We started from a nanobody against zebrafish WD repeat domain-containing protein 83. Every structure and binding outcome here was computed, and none was checked by experiment.

The target: MAFPQPRPQAPQLPQHLWRTVDCQQGAVRAVRFNADGNYLLTCGSDKSLKLWSVSRGTLLKTYSGHGYEVLDADGSYDNSQLCSCSSDKTVILWDVASGQVTRKLRGHAGKVNCVQFNEEATVMLSGSIDGTVRCWDTRSRRMEPIQILDESQDGISSLKVSEHELLTGSVDGRVRRYDLRMGQLQVDYIGSPITCVCFSRDGQCTLSSSLDSTVRLLDKSTGEMLGEYSGHVNKGYKLDCCLTDKDTHVLSCSEDGHVYYWDLVEGSLTLKLPVGKAVVQSLSFHPTEPRLLTSMEGRVQVWGAEPEDAAENES

The starting binder: QVQLVETGGGLVQPGGSLRLSCTASGFTFSTYAMNWVRQAPGKGLEWLSGISSGGSYTSYADSVKGRFTISRDNAKNTLYLQMNSLQPDDTAVYFCARSEWYGDSHLGYFDYWGQGTQVTVSS

Folding the sequences together gives this model.
Amino acid sequence: MAFPQPRPQAPQLPQHLWRTVDCQQGAVRAVRFNADGNYLLTCGSDKSLKLWSVSRGTLLKTYSGHGYEVLDADGSYDNSQLCSCSSDKTVILWDVASGQVTRKLRGHAGKVNCVQFNEEATVMLSGSIDGTVRCWDTRSRRMEPIQILDESQDGISSLKVSEHELLTGSVDGRVRRYDLRMGQLQVDYIGSPITCVCFSRDGQCTLSSSLDSTVRLLDKSTGEMLGEYSGHVNKGYKLDCCLTDKDTHVLSCSEDGHVYYWDLVEGSLTLKLPVGKAVVQSLSFHPTEPRLLTSMEGRVQVWGAEPEDAAENES
Amino acid sequence: QVQLVETGGGLVQPGGSLRLSCTASGFTFSTYAMNWVRQAPGKGLEWLSGISSGGSYTSYADSVKGRFTISRDNAKNTLYLQMNSLQPDDTAVYFCARSEWYGDSHLGYFDYWGQGTQVTVSS
């Protein structure tokens, strides 16, 4: 009698609503897990940044200091610091525990669309509609950037940092990857304004979303297109895309109120998750678990792979 | 302090051409997307075209695609619309409008508008 070959366990996809959070921040422009996935950040059009417990759905702290909408945020690996960026053209570094502004950094000529710490939280990187990426030293009292990257011919919409690499997406239709260690630059031409970029979890691929309603997966080293995912609507909004915790599926926000899931390898639509009746503007996937955050208008929702049970509501 | 001033409207024969200009002041022009919108007599607003802050991306409504060309000169703080093959149903007040995102047909994204310039296409 022959035993069946072992199969990879089918990926669990977050499709069950666990929690709805009414953030009271106006529109939530971005939602982000922190590095360990136990906390989430909400970036409000009311100029506030808020920190929440994912498991309890409770507000932990509000960070006030931006003069206009907060457009993006990130938490440091050790949970001691936050950074945020805004339509007020500034980047703010926050002390998590006290809620105080550590630095308010000026220099961008237009709204700042994206911000992230490097892995060690020694640098913040910010990208602006002014077409520049600026690098800021988190430990210095200096208020000037330590580096300005100005290769883009139009605004920066998204950036991500992984180890020694910086990935940027621009309105000029290009995805740029900087090797910060070697000083090298690779450019991949997509041809439509980029709205979001990210690395695959294994670091071998890049993913980009663009205003031609298409998400593309590229081989990082060669620039070869490995996958192309469509059927959603992305025509006028800066929408997020990502990969699942185990690189099995591609996700995208959509203007039609859904989150789309495609099988990474086959490219086929696996799930069209109904979030609501408005634009789903932001999403974030948990670093290690099949858990998803979505934002739609002023509402953030937490999605899990299993129906929520009452024991998790009490934790 | 944000000001957008359209010029270049007027009377033109069917099949003719016209070039509109929009001069911007009171803000950093090169960090905003720009749009053209029109309103025909007794009708609602119709988005026509948009251009990204750096000028690298343009988009058009189907009704004007192939006939109208949007462009910008960031050194002169000026937005342009070249209109070719004009027909009587292109008669409208033409507005330039500022947005913080690209060439989107959703008019609610436009935070500042010019006063408009009249274009009349008539024999």

Numbering ran sequentially along each chain. The binder's CDR2 hydrogen-bonded to target D154 through residues 52 to 56, while T31 in CDR1 rested on target A109, G110 and D130. In CDR3, E100 paired with target K111, and Y102 covered a hydrophobic target patch of V171, P193 and L211.

## Step 1: Tryptophan to aspartate

We began with W101D/G103S. W101 had touched target G236 and K238, while G103 had no steady partner. This binder was predicted to bind about as strongly as the parent sequence, which we kept. D101 formed salt bridges with target K111 and K238, and S103 hydrogen-bonded to G236, perhaps just replacing what tryptophan had supplied.

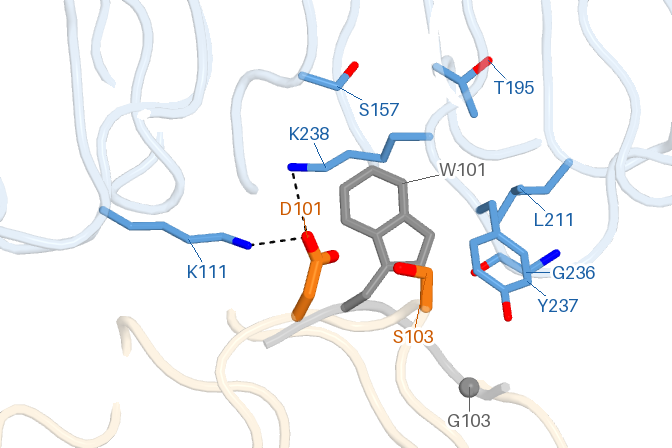
W101D/G103S near target K111, G236 and K238, with old side chains gray, new ones orange and target residues blue. These views use one predicted model apiece and draw its polar contacts as dashes; the discussion ignores those that don't recur across predictions.

## Step 2: Larger CDR1 residues

S30R/A33W replaced two residues without steady contacts. It made the binder bind better in the prediction, and became the parent sequence. W33 packed against target V171, and R30 grazed A109 and D130. Added hydrophobic contact plausibly helped, though neither mutation was tested alone.

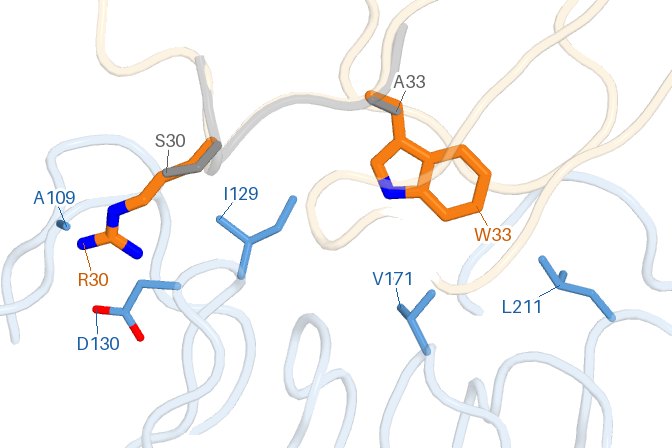
S30R/A33W with target A109, D130 and V171.

## Step 3: Isoleucine at 101

In R30S/W101I, we removed that lightly touching arginine and a tryptophan now lying against target R29 and Y237. Predicted binding became weaker, so both mutations were dropped. S30 had no partner and I101 only brushed target K111, suggesting contact lost without compensation.

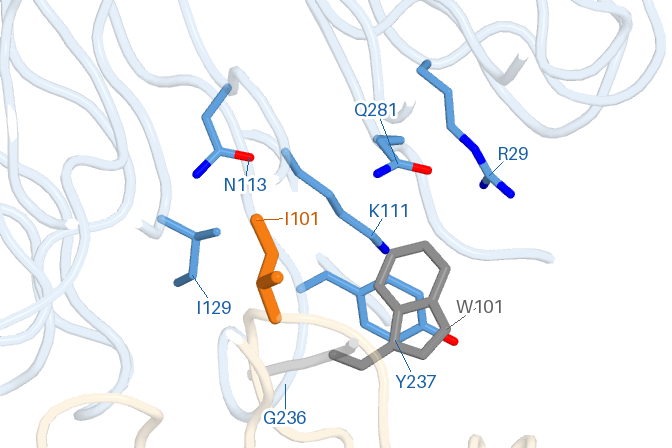
W101I with target R29, K111 and Y237.

## Step 4: Aromatics in CDR3

G103W/H106F changed residues that skimmed target K235 to Y237. Modelled binding roughly matched the parent sequence, which stayed. W103 still only skimmed the surface and F106 found no partner, so the added bulk apparently went unused.

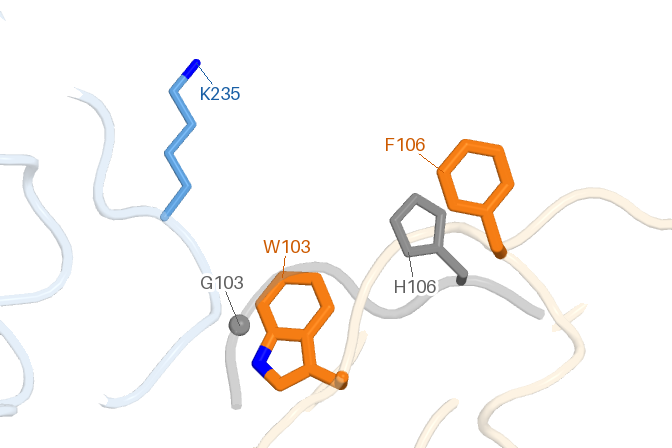
G103W/H106F near target K235, with the old binder overlaid on the new pose.

## Step 5: Moving charges

Next came R30S/T31E/E100G. R30 and T31 had sat by target A109 and D130, and E100's backbone had bonded to K111. The binder was predicted to bind far worse, and was discarded. E31 paired with target K89 but kept only I129 of its former neighbours, while S30 and G100 lacked contacts. Disturbing both loops may explain the large drop.

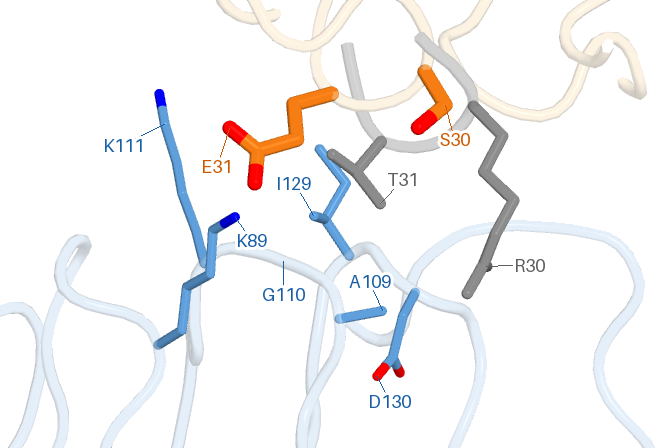
R30S/T31E with target K89, A109, I129 and D130.

## Step 6: Positions 103 and 105

G103W/S105L replaced a glycine grazing target K235 and G236, and an unengaged serine. It made computed binding little different, and was not kept. W103 reached target L211 as binder Y102 lost L211 and K238, probably an even trade.

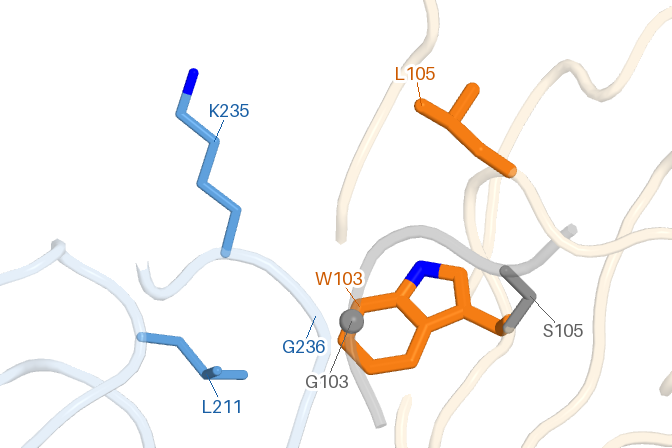
G103W/S105L near target L211, K235 and G236, with the old binder overlaid.

## Step 7: Across CDR2 and CDR3

We then tried S56T/S99L/G103W. S56 had held target D154 and D172, while the other two touched little or nothing. Predicted affinity stayed about level, leaving the parent sequence unchanged. T56 preserved the D154 bonds, and W103 spread across the target's hydrophobic patch. Binder Y102 again lost L211 and K238, suggesting that the two rings competed.

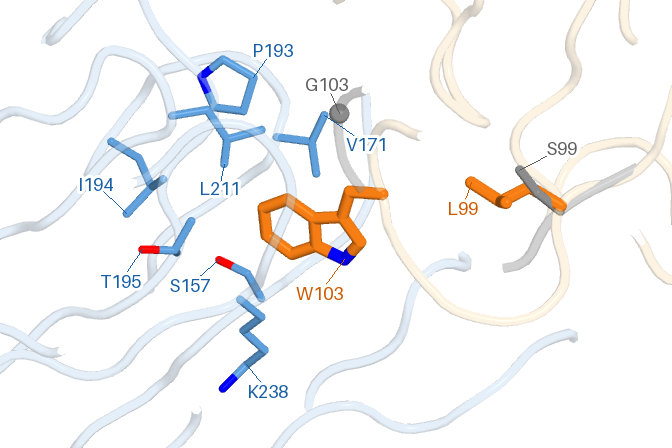
S99L/G103W near target V171, T195 and L211, with the old binder overlaid.

## Step 8: Positions 59 and 101

S59Y/W101D changed a serine without contacts and the tryptophan against target R29 and Y237. The binder was expected to bind better, and we carried it forward. D101 formed a salt bridge with target K111, while Y59 had no steady partner. Charge pairing may have helped, but W101D had brought no net gain alongside G103S, so the credit remained uncertain.

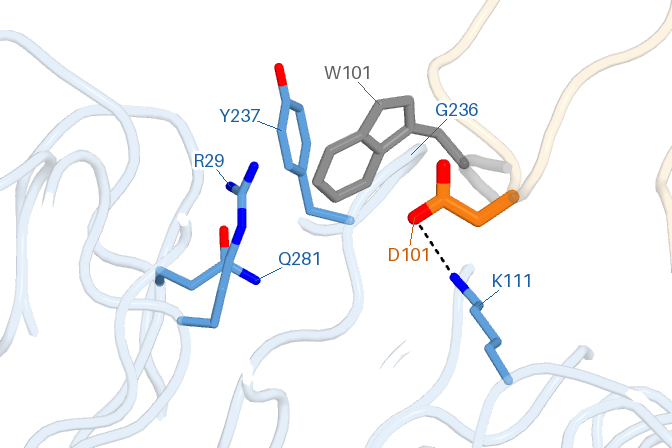
W101D with target R29, K111 and Y237.

## Step 9: Positions 56 and 57

S56K/Y57F altered the serine bonded to target D154 and the tyrosine on P193 and L211. It made predicted binding far weaker, and was rejected. No reliable pose emerged, so we could only infer a cause: lysine may have been too long for the close bonding around D154, despite its complementary charge.

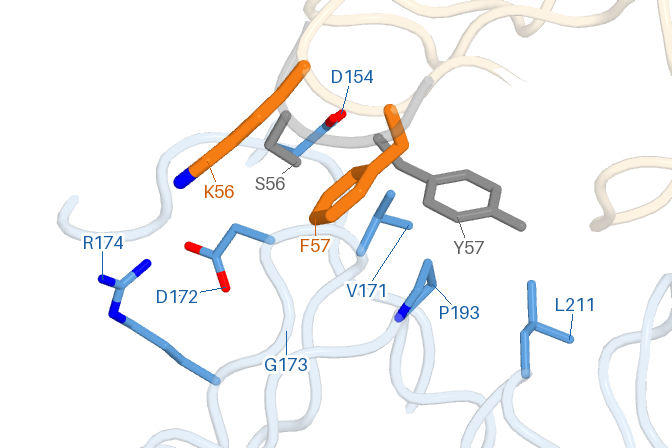
S56K/Y57F with target D154, D172, P193 and L211.

## Step 10: Earlier residues revisited

R30S/Y59S/D101W restored three starting residues. R30 had by now bonded to target D130's backbone, D101 had paired with K111, and Y59 had been free. This binder was modelled to bind more weakly than the parent sequence, which stood. W101 found target V171, but both polar interactions vanished, a likely cost.

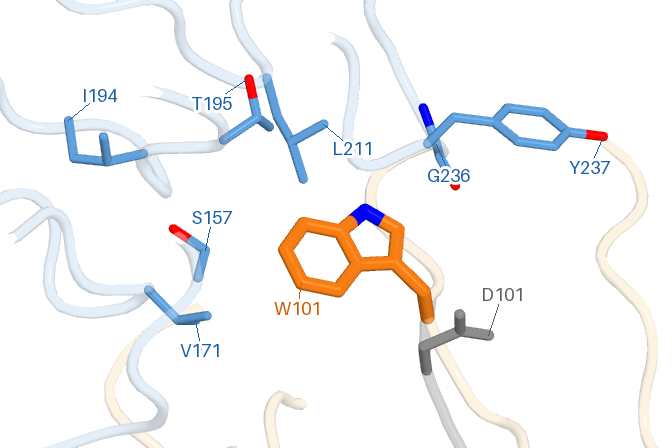
D101W with target V171, L211 and Y237.

## Step 11: Shifting the aromatic

In S56T/Y102E/G103W, the old serine had bonded to target D154, the tyrosine had touched L211 and G236, and the glycine had grazed G236. The binder was predicted to bind better, and became the parent sequence.

T56 kept its D154 bonds and added target Q153. E102 took over the K111 salt bridge from binder D101 and touched target I129. W103 covered target S157, V171, T195, L211, Y237 and K238. Since G103W had given no net gain beside Y102, glutamate plausibly removed a competing ring while supplying a useful charge.

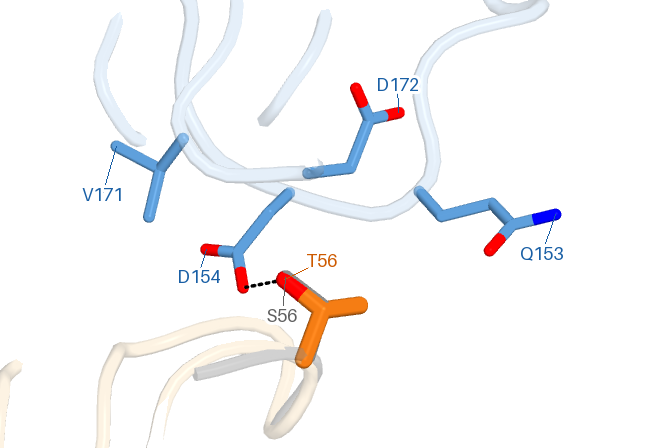
S56T with target Q153, D154 and D172.

## Step 12: Basic residues in CDR2

S52K/G54R/H106Y replaced two residues bonded to target D154 and a histidine brushing K235 and G236. Computed binding became far weaker, and we set it aside. The binder could not be placed with confidence. Long side chains probably crowded the turn around D154, although no mutation was isolated.

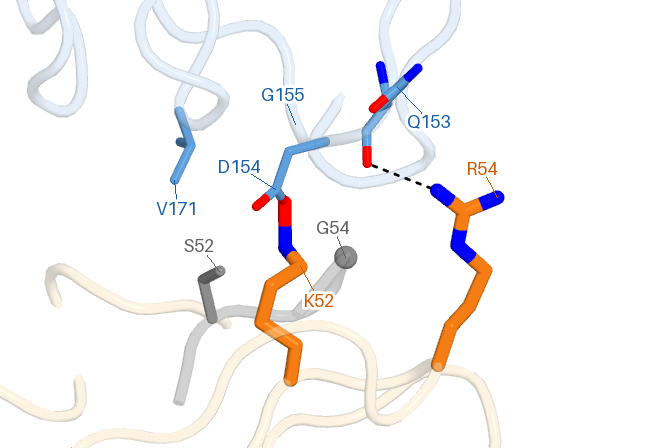
S52K/G54R with target Q153, D154 and G155.

## Step 13: Methionine at 105

S105M changed a serine with no steady contact. This binder was predicted to bind about as strongly as the parent sequence, and was not adopted. M105 touched target Y237 and E255, but binder D104 lost its hydrogen bond to Y237, perhaps cancelling the benefit.

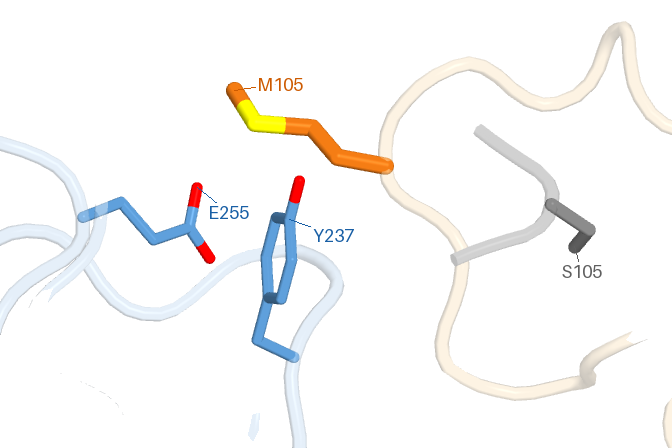
S105M near target Y237 and E255, with the old binder overlaid.

## Step 14: Positions 104 and 106

D104Y/H106F replaced that Y237-bonded aspartate and the lightly touching histidine. In the model, it bound much the same, so the parent sequence remained. Y104 bonded to target R29 and Q281, and F106 met G236. Binder W103, however, lost target V171, T195 and L211, which may have offset those gains.

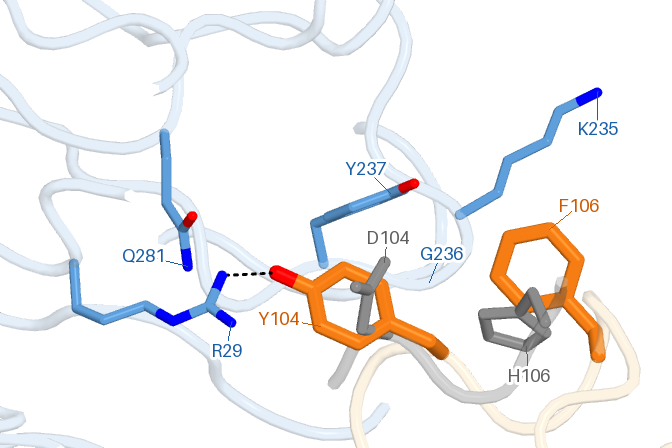
D104Y/H106F with target R29, G236, Y237 and Q281.

## Step 15: Positions 105 and 107

S105M/L107A changed two residues without steady partners. It left predicted binding about the same, and was not retained. M105 lay against target L211 and G236, A107 stayed free, and neighbouring binder residues gained hydrogen bonds. These contacts did not explain the flat result.

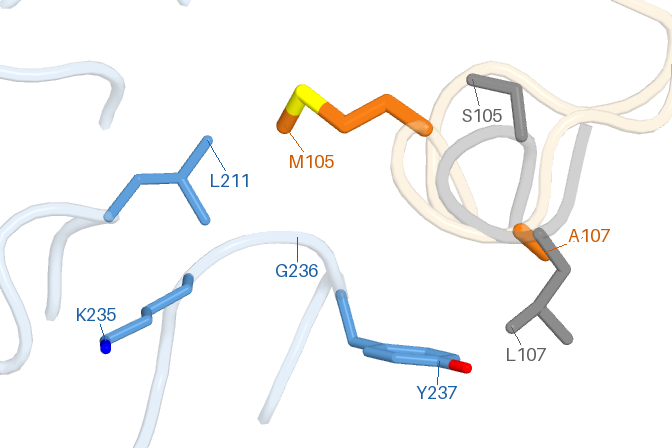
S105M/L107A with target L211, K235 and G236.

## Step 16: Positions 99 and 105

S99L/S105M replaced two unengaged serines. This binder was predicted to bind slightly more strongly, and became the parent sequence. M105 rested on target G236, while L99 had no steady contact. Because S105M alone had been neutral, leucine may have helped indirectly in this setting, perhaps through loop shape.

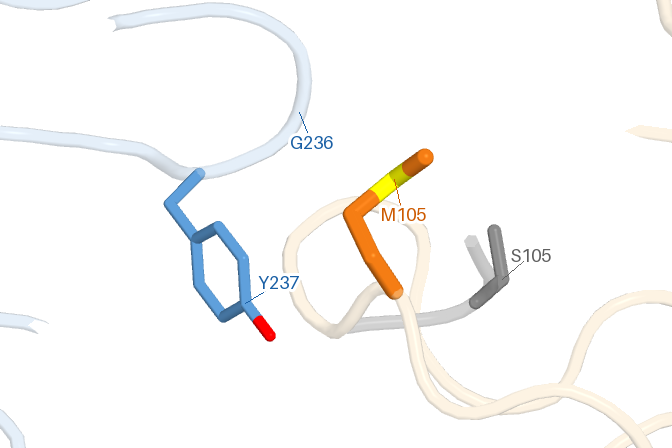
S105M with target G236 and Y237.

## Step 17: Isoleucine in CDR1

T28I replaced a threonine just reaching target A109. The binder was expected to bind about equally well, so T28 stayed. I28 packed against A109 and binder H106 bonded to target G236, additions apparently too peripheral to matter.

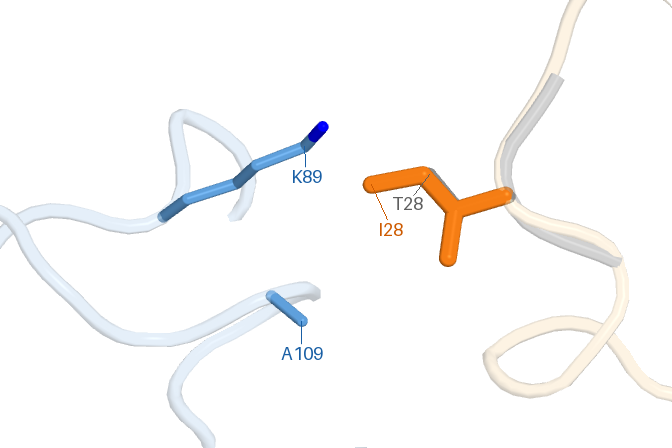
T28I with target K89 and A109.

## What the predictions favored

The best design came from step 16 and carried S30R/A33W/S56T/S59Y/S99L/W101D/Y102E/G103W/S105M. It was predicted to bind far better than the start, with a confidently modelled interface.

Its sequence: QVQLVETGGGLVQPGGSLRLSCTASGFTFRTYWMNWVRQAPGKGLEWLSGISSGGTYTYYADSVKGRFTISRDNAKNTLYLQMNSLQPDDTAVYFCARLEDEWDMHLGYFDYWGQGTQVTVSS

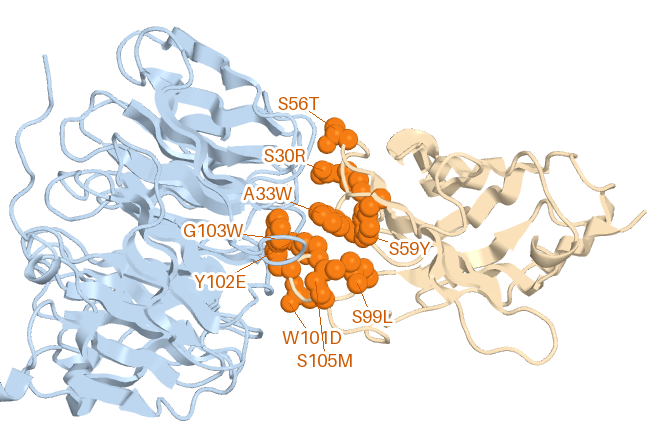
The final complex, with the target pale blue, the binder pale orange and side chains that differ from the start as orange spheres.

The predictions favored small residues at binder positions 52 to 56, hydrogen-bonding to target D154, with serine or threonine at 56. They favored aromatics at 33, 57 and 103 over the target's V171, P193 and L211 patch, and retained T31 against target A109, G110 and D130. Acidic residues suited 101 and 102: E102 paired with target K111, and D101 finally with R29, though close to the like-charged E69. Arginine at binder position 30 appeared worth keeping, but was never tested alone.

The combinations to avoid, by these predictions, put long basic residues into the CDR2 turn or stripped contacts from CDR1 and CDR3 together. Extra bulk offered little when it merely displaced a neighbour from the hydrophobic patch.